The binder covers a patch of the PDZ domain of Escherichia coli RseP where exposed hydrophobic side chains on a helix are bordered by charged residues and proline-containing segments. All structures and binding effects here come from computation, not from experiment.

Target sequence: VRPVVGEIAANSIAAEAQIAPGTELKAVDGIETPDWDAVRLQLVDKIGDESTTITVAPFGSDQRRDVKLDLRHWAFEPDKEDPVSSLGIRPRGP

Starting binder, a nanobody: QVQLQESGGGVVGPGGSLRLACAFSGRNFEYYIMAWFRQTPGEERDFVAAISNDGGDTSYGDFVEGRFTITRDNAKNTVNLQMNFLKPEDTADYYCAARLIYAESPDYHYWGQGTQVTVSS

Co-folded model of the target and the binder:
Amino acid sequence: VRPVVGEIAANSIAAEAQIAPGTELKAVDGIETPDWDAVRLQLVDKIGDESTTITVAPFGSDQRRDVKLDLRHWAFEPDKEDPVSSLGIRPRGP
Amino acid sequence: QVQLQESGGGVVGPGGSLRLACAFSGRNFEYYIMAWFRQTPGEERDFVAAISNDGGDTSYGDFVEGRFTITRDNAKNTVNLQMNFLKPEDTADYYCAARLIYAESPDYHYWGQGTQVTVSS
Repeated sequence: VRPVVGEIAANSIAAEAQIAPGTELKAVDGIETPDWDAVRLQLVDKIGDESTTITVAPFGSDQRRDVKLDLRHWAFEPDKEDPVSSLGIRPRGP
Repeated sequence: QVQLQESGGGVVGPGGSLRLACAFSGRNFEYYIMAWFRQTPGEERDFVAAISNDGGDTSYGDFVEGRFTITRDNAKNTVNLQMNFLKPEDTADYYCAARLIYAESPDYHYWGQGTQVTVSS
């Protein structure tokens, strides 16, 4: 399943980076993300970093663009929340 | 990027012991479930053991029959497999594998190169 954003939480890291519902995540720091597990793998690698760059394709567009996320205050509990939800991103559900 | 390197394989007689190690190179080891699998040529890969990211839960393949113990050390980024009472049937290549605790798929994402264990009379 392609990693398409369903909802964005207000005042989240993703909201501040202006990621919108319907956006597809294509890569994290240049590494292709064909599904949400690939996104999660790359995000775990960024824990402790100050920022990461996500390549996105906005809804209805085949144009890729890069979005920089500020991770300096990124924190979450491993057993309660995955790295995608901790950024304020809810995957498009079934 | 995560890389896994196994060591500790070798040749041992029946009833002997070996201790395998897996070195995890990468960040955030504590977010991965770690496992051992084994494979003989021409056979499907068999599940040997798994350990949760915090080390609190373990599981073993039925053939282990209490002879093996998986452990991890999150400070050293290592996983070990203590193998006791080895039998000729335990002869195989042993692989370390890693899977993210958040993954929806049950598949393991990263694999080592393998270390050969040979139990010979």

Numbering is sequential along each chain, without an antibody scheme. The nanobody's CDR1 and CDR3 loops meet the target helix around L41 and V44. Each step makes substitutions in the parent sequence, the best binder so far.

## Step 1

Does N28Y/Y32N/A103D/Y110N weaken or strengthen the grip on the target? It is predicted to weaken it greatly, leaving no reliable pose. In the parent, N28 hydrogen-bonds to the target's V44 backbone and Y110 rests on target L41, while Y32 and A103 make only glancing contact. Polar replacements may suit this hydrophobic patch poorly, and D103 could repel target D37.

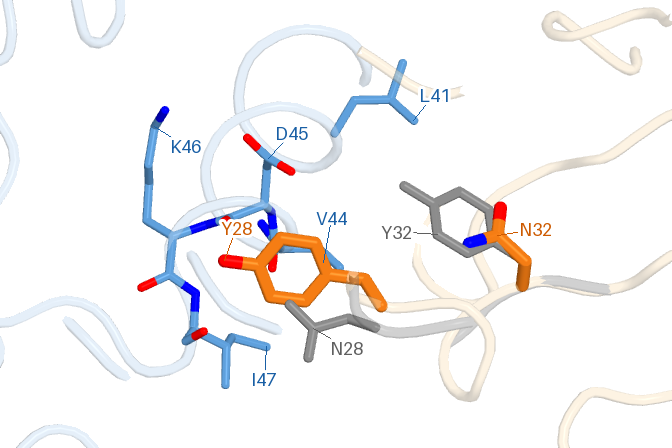
N28Y/Y32N laid onto the parent's pose near target L41, V44 and D45, with old side chains gray, new ones orange and target residues blue. Only one of the repeated predictions is pictured each time, with dashes for its possible hydrogen bonds; the discussion ignores those that don't recur across predictions.

## Step 2

Gain, loss or no change from S105Y? Essentially no predicted change, so the parent stays. Both serine and tyrosine at this CDR3 position hydrogen-bond to target D37 through their own backbone, which probably explains the tolerance.

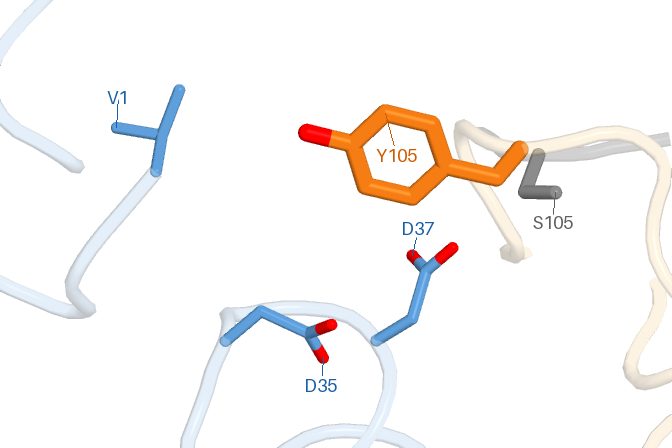
S105Y near target D35 and D37.

## Step 3

How would Y32K change the interaction? It would be expected to weaken it, and the variant has no dependable pose. Y32 in CDR1 only brushes target L41 and V44, but a charge beside these hydrophobic residues may be costly.

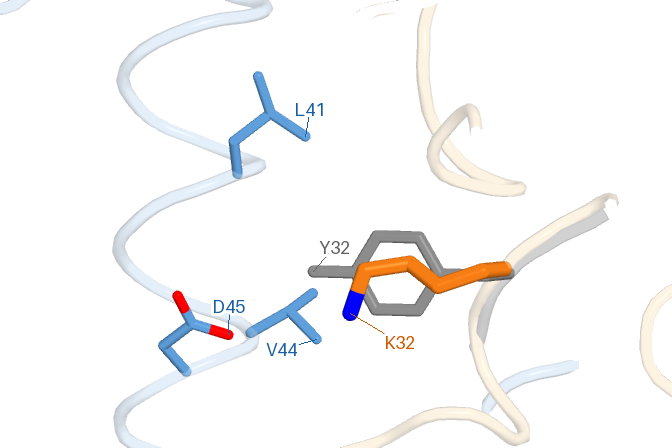
Y32K near target L41, V44 and D45.

## Step 4

Is I101F/Y102L/S105G/Y110I affinity-enhancing, affinity-reducing or neutral? It is predicted to be strongly affinity-reducing, with no trustworthy pose. Among these CDR3 residues, Y102 has the broadest contact, covering target V44, F76, P78, D82 and P83. Leucine may underfill that site, although the other substitutions could share the blame.

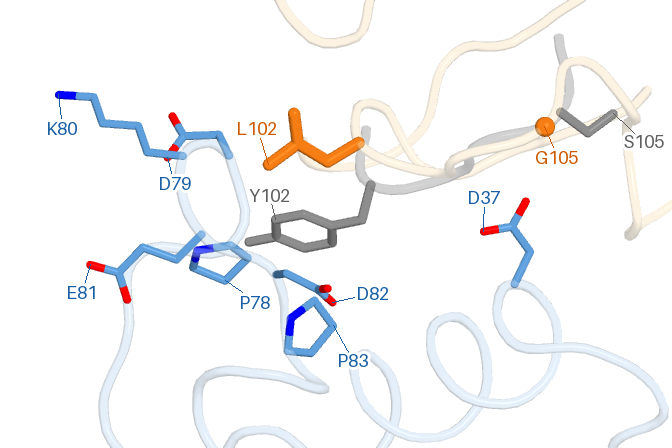
Y102L/S105G with target D37 and the stretch from P78 to P83.

## Step 5

Is R27K/Y32W/L100E/Y110R a poorer binder than the parent? Yes, it is predicted to be much poorer, and its placement is uncertain. R27 in CDR1 forms a salt bridge with target D49 and bonds to the target's D45 and I47 backbone, a network lysine may not reproduce. Charges also replace L100 and Y110, which both lie against target L41.

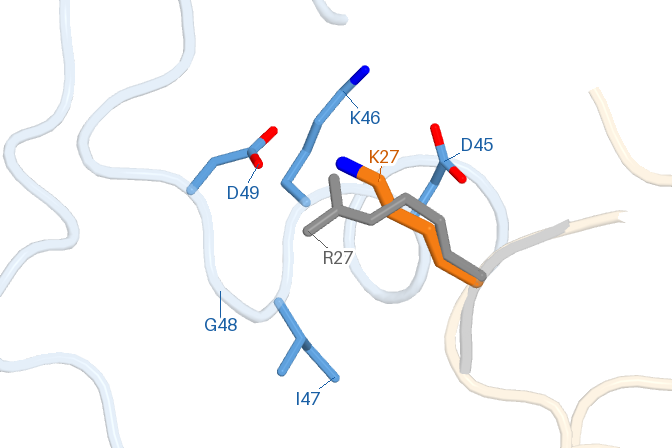
R27K laid onto the parent's pose beside target D45, I47 and D49.

## Step 6

Does R27P/I101L disrupt association? Yes, modelled association is weaker. Proline merely grazes target D45, giving up arginine's salt bridge and hydrogen bonds, and binder Y110 loses contact with target L41. Position 101 stays peripheral with either residue, so R27P is the likelier cause.

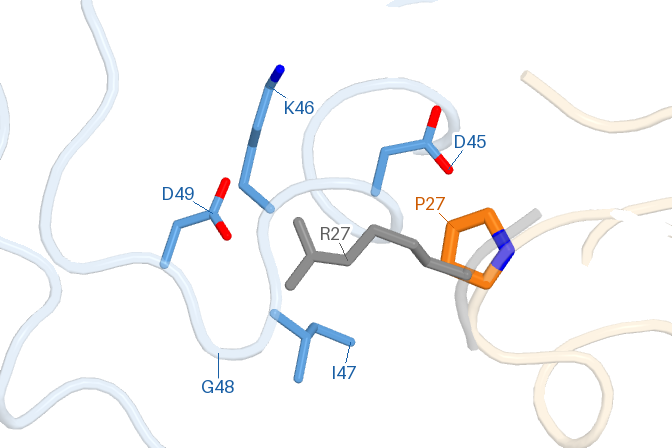
R27P beside target D45, I47 and D49.

## Step 7

Does L100E/Y102V loosen or tighten the grip? It is predicted to loosen it severely, with no convincing pose. L100 sits against target R40, L41 and V44. Glutamate would bring charge into this largely nonpolar contact, while valine would cover much less than the ring of Y102. Either could be responsible.

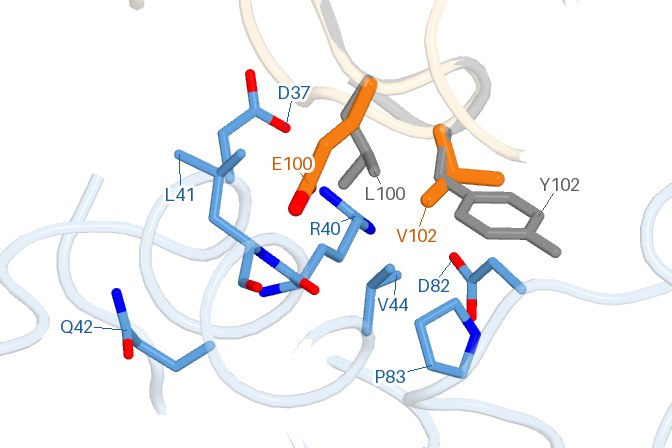
L100E/Y102V laid onto the parent's pose near target R40, L41, V44 and P83.

## Step 8

Is L100V/Y110L a gain, a loss or no change? It is a predicted gain and becomes the parent. V100 keeps the contacts with target R40, L41 and V44, and L110 still meets L41. Binder Y32 settles against L41 too, and N28 gains a bond to the target's I47 backbone as R27 loses one. Smaller hydrophobic side chains may let the loops seat better, though neither substitution is tested alone.

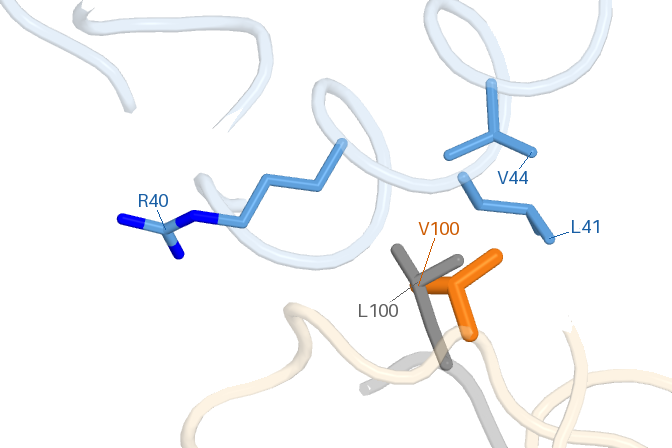
L100V against target R40, L41 and V44.

## Step 9

How would R27Y/S105H affect the interaction? It would be expected to weaken it. Tyrosine loses arginine's salt bridge to target D49 and its bond to the D45 backbone. H105 keeps the backbone bond to target D37, as Y105 does in step 2, which points to the loss of R27.

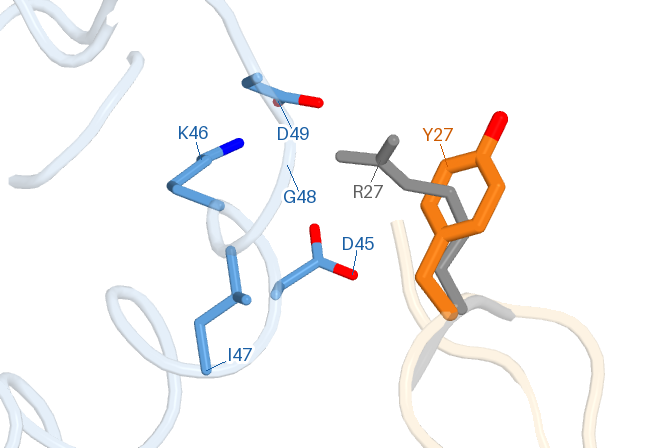
R27Y beside target D45, I47 and D49.

## Step 10

Does N28D/Y31W/Y102F/L110F enhance affinity, reduce it or leave it alone? It sharply reduces predicted affinity, and no clear pose emerges. N28 bonds to the target's V44 and I47 backbone, and aspartate lacks its side-chain hydrogen-bond donor. Tryptophan may also crowd the place where Y31 meets target V44, I47 and P78. These effects cannot be separated from the CDR3 changes.

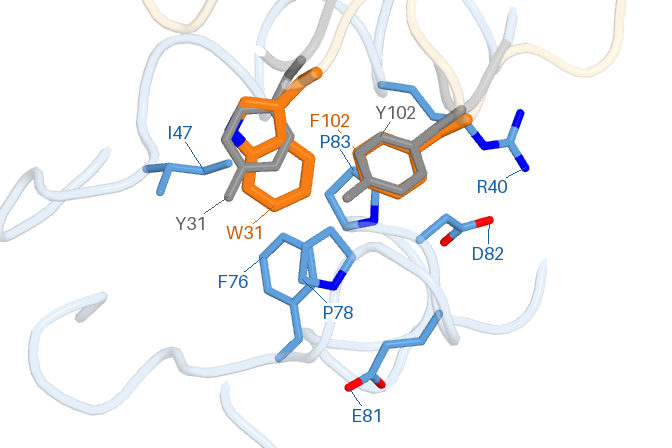
Y31W/Y102F near target I47, F76, P78 and P83.

## Step 11

Is the Y32F variant a poorer binder than the parent? No, it is predicted to be about equivalent, and is not carried forward. Either ring lies against target L41 and V44, suggesting that the hydroxyl adds little.

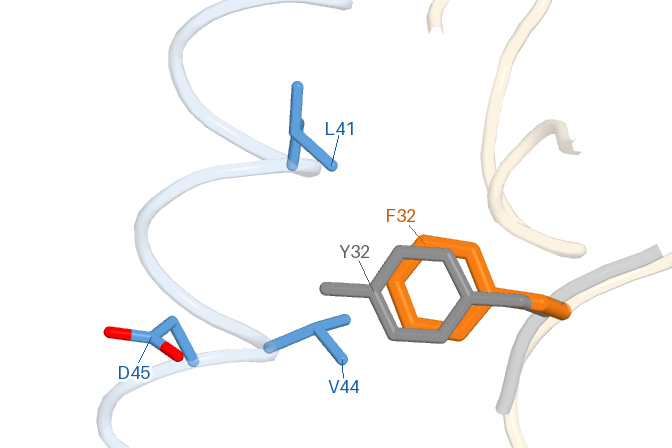
Y32F beside target L41 and V44.

## Step 12

Does H109Q disrupt association? No, it is predicted to promote association, and joins the parent sequence. Histidine at this CDR3 position hardly reaches target D37 and L41. Glutamine hydrogen-bonds to the D37 backbone and rests against L41, plausibly because its flexible side chain can place an amide where the ring cannot.

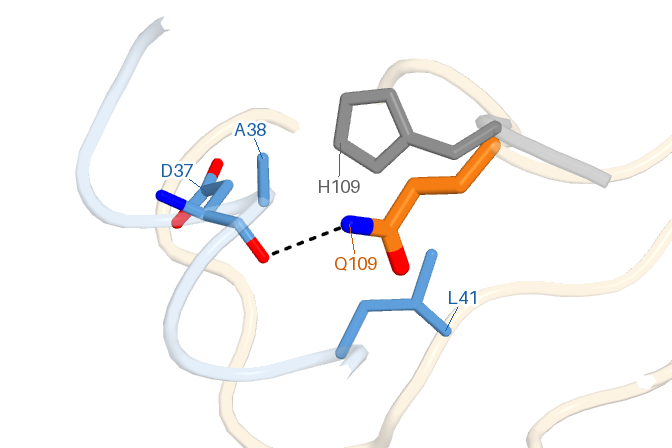
H109Q near target D37, A38 and L41.

## Step 13

Does N28S/Y31W/S105M/Q109K weaken or strengthen the grip? The predicted grip is far weaker. S28 loses the bond to the target's I47 backbone, and W31 keeps target P78 but leaves V44 and I47. M105 preserves its backbone bond. K109 trades the bond to the target's D37 backbone for a salt bridge with D35, which apparently cannot offset the losses.

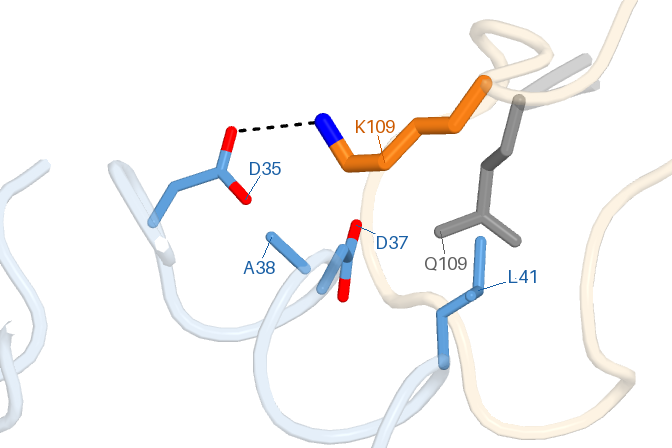
Q109K near target D35, D37, A38 and L41.

## Step 14

Gain, loss or no change from R27Y/Y31R? A large predicted loss, without a credible pose. Tyrosine cannot replace R27's salt bridge to target D49, and arginine brings charge to where Y31 meets target V44, I47 and P78. Both changes may contribute.

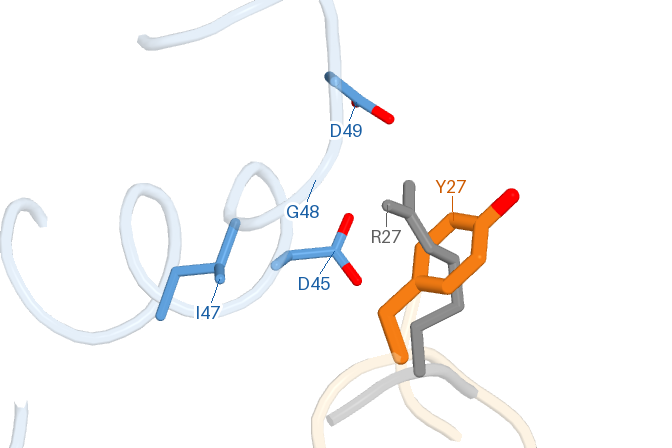
R27Y laid onto the parent's pose beside target D45, I47 and D49.

## Step 15

How would L110S change the interaction? It would weaken the modelled interaction. Leucine covers part of target L41, whereas the small, polar serine makes no lasting contact. This single substitution suggests that hydrophobic coverage here matters.

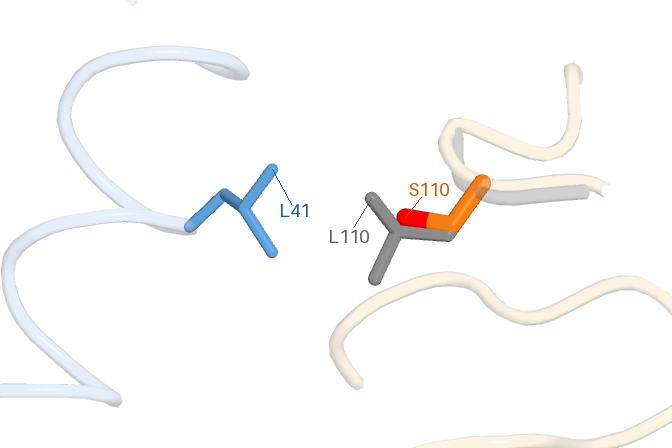
L110S beside target L41.

## Step 16

Is Y31F/I33T/R99K/Y102W affinity-enhancing, affinity-reducing or neutral? It is predicted to be affinity-enhancing, and all four substitutions are kept. F31 retains tyrosine's contacts, while positions 33 and 99 make no steady contact before or after. W102 leaves target R40 but adds packing against F76 and P78 and a bond to the E81 backbone. The larger ring is a plausible source of the gain, but its effect is not isolated.

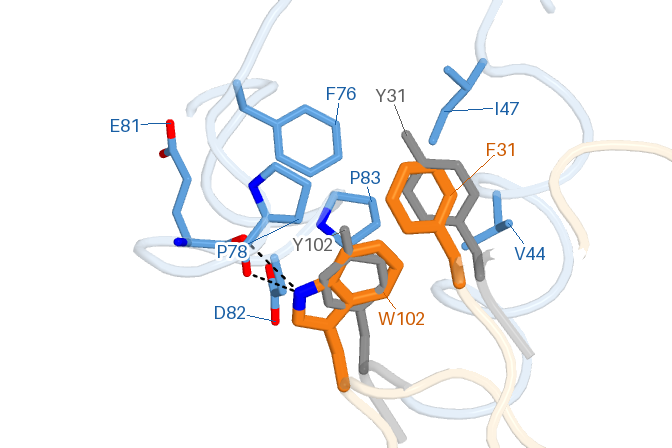
Y31F/Y102W among target V44, I47, F76, P78, E81 and P83.

## What the target wants

The best design combines steps 8, 12 and 16. It is predicted to bind far better than the start, with a confidently modelled interface.

Final sequence: QVQLQESGGGVVGPGGSLRLACAFSGRNFEFYTMAWFRQTPGEERDFVAAISNDGGDTSYGDFVEGRFTITRDNAKNTVNLQMNFLKPEDTADYYCAAKVIWAESPDYQLWGQGTQVTVSS

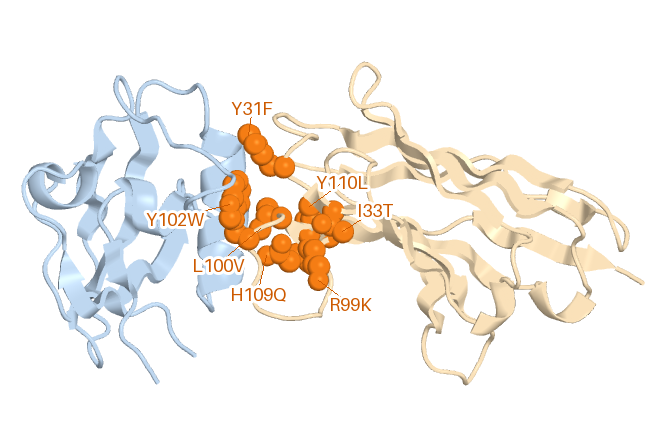
The final complex, with the target pale blue, the binder pale orange and side chains that differ from the start as orange spheres.

The predictions favor hydrophobic coverage of target L41 and V44, using compact aliphatic residues at binder positions 100 and 110 and tyrosine or phenylalanine at 31 and 32. They favor a large aromatic at 102, where tryptophan spans target V44, F76, P78 and P83.

Polar contacts surround this core. Binder R27 pairs with target D49 and E104 with target R40, though E104 is never varied. The amides of N28 and Q109 suit the exposed target backbone. Position 105 bonds through its own backbone and tolerates tyrosine.

The predictions argue against charge at 32, a small polar residue at 110 and replacing R27. Glutamate at 100, smaller residues at 102, tryptophan or arginine at 31 and replacements for N28 also fare poorly, but only in combinations, so those warnings are less certain.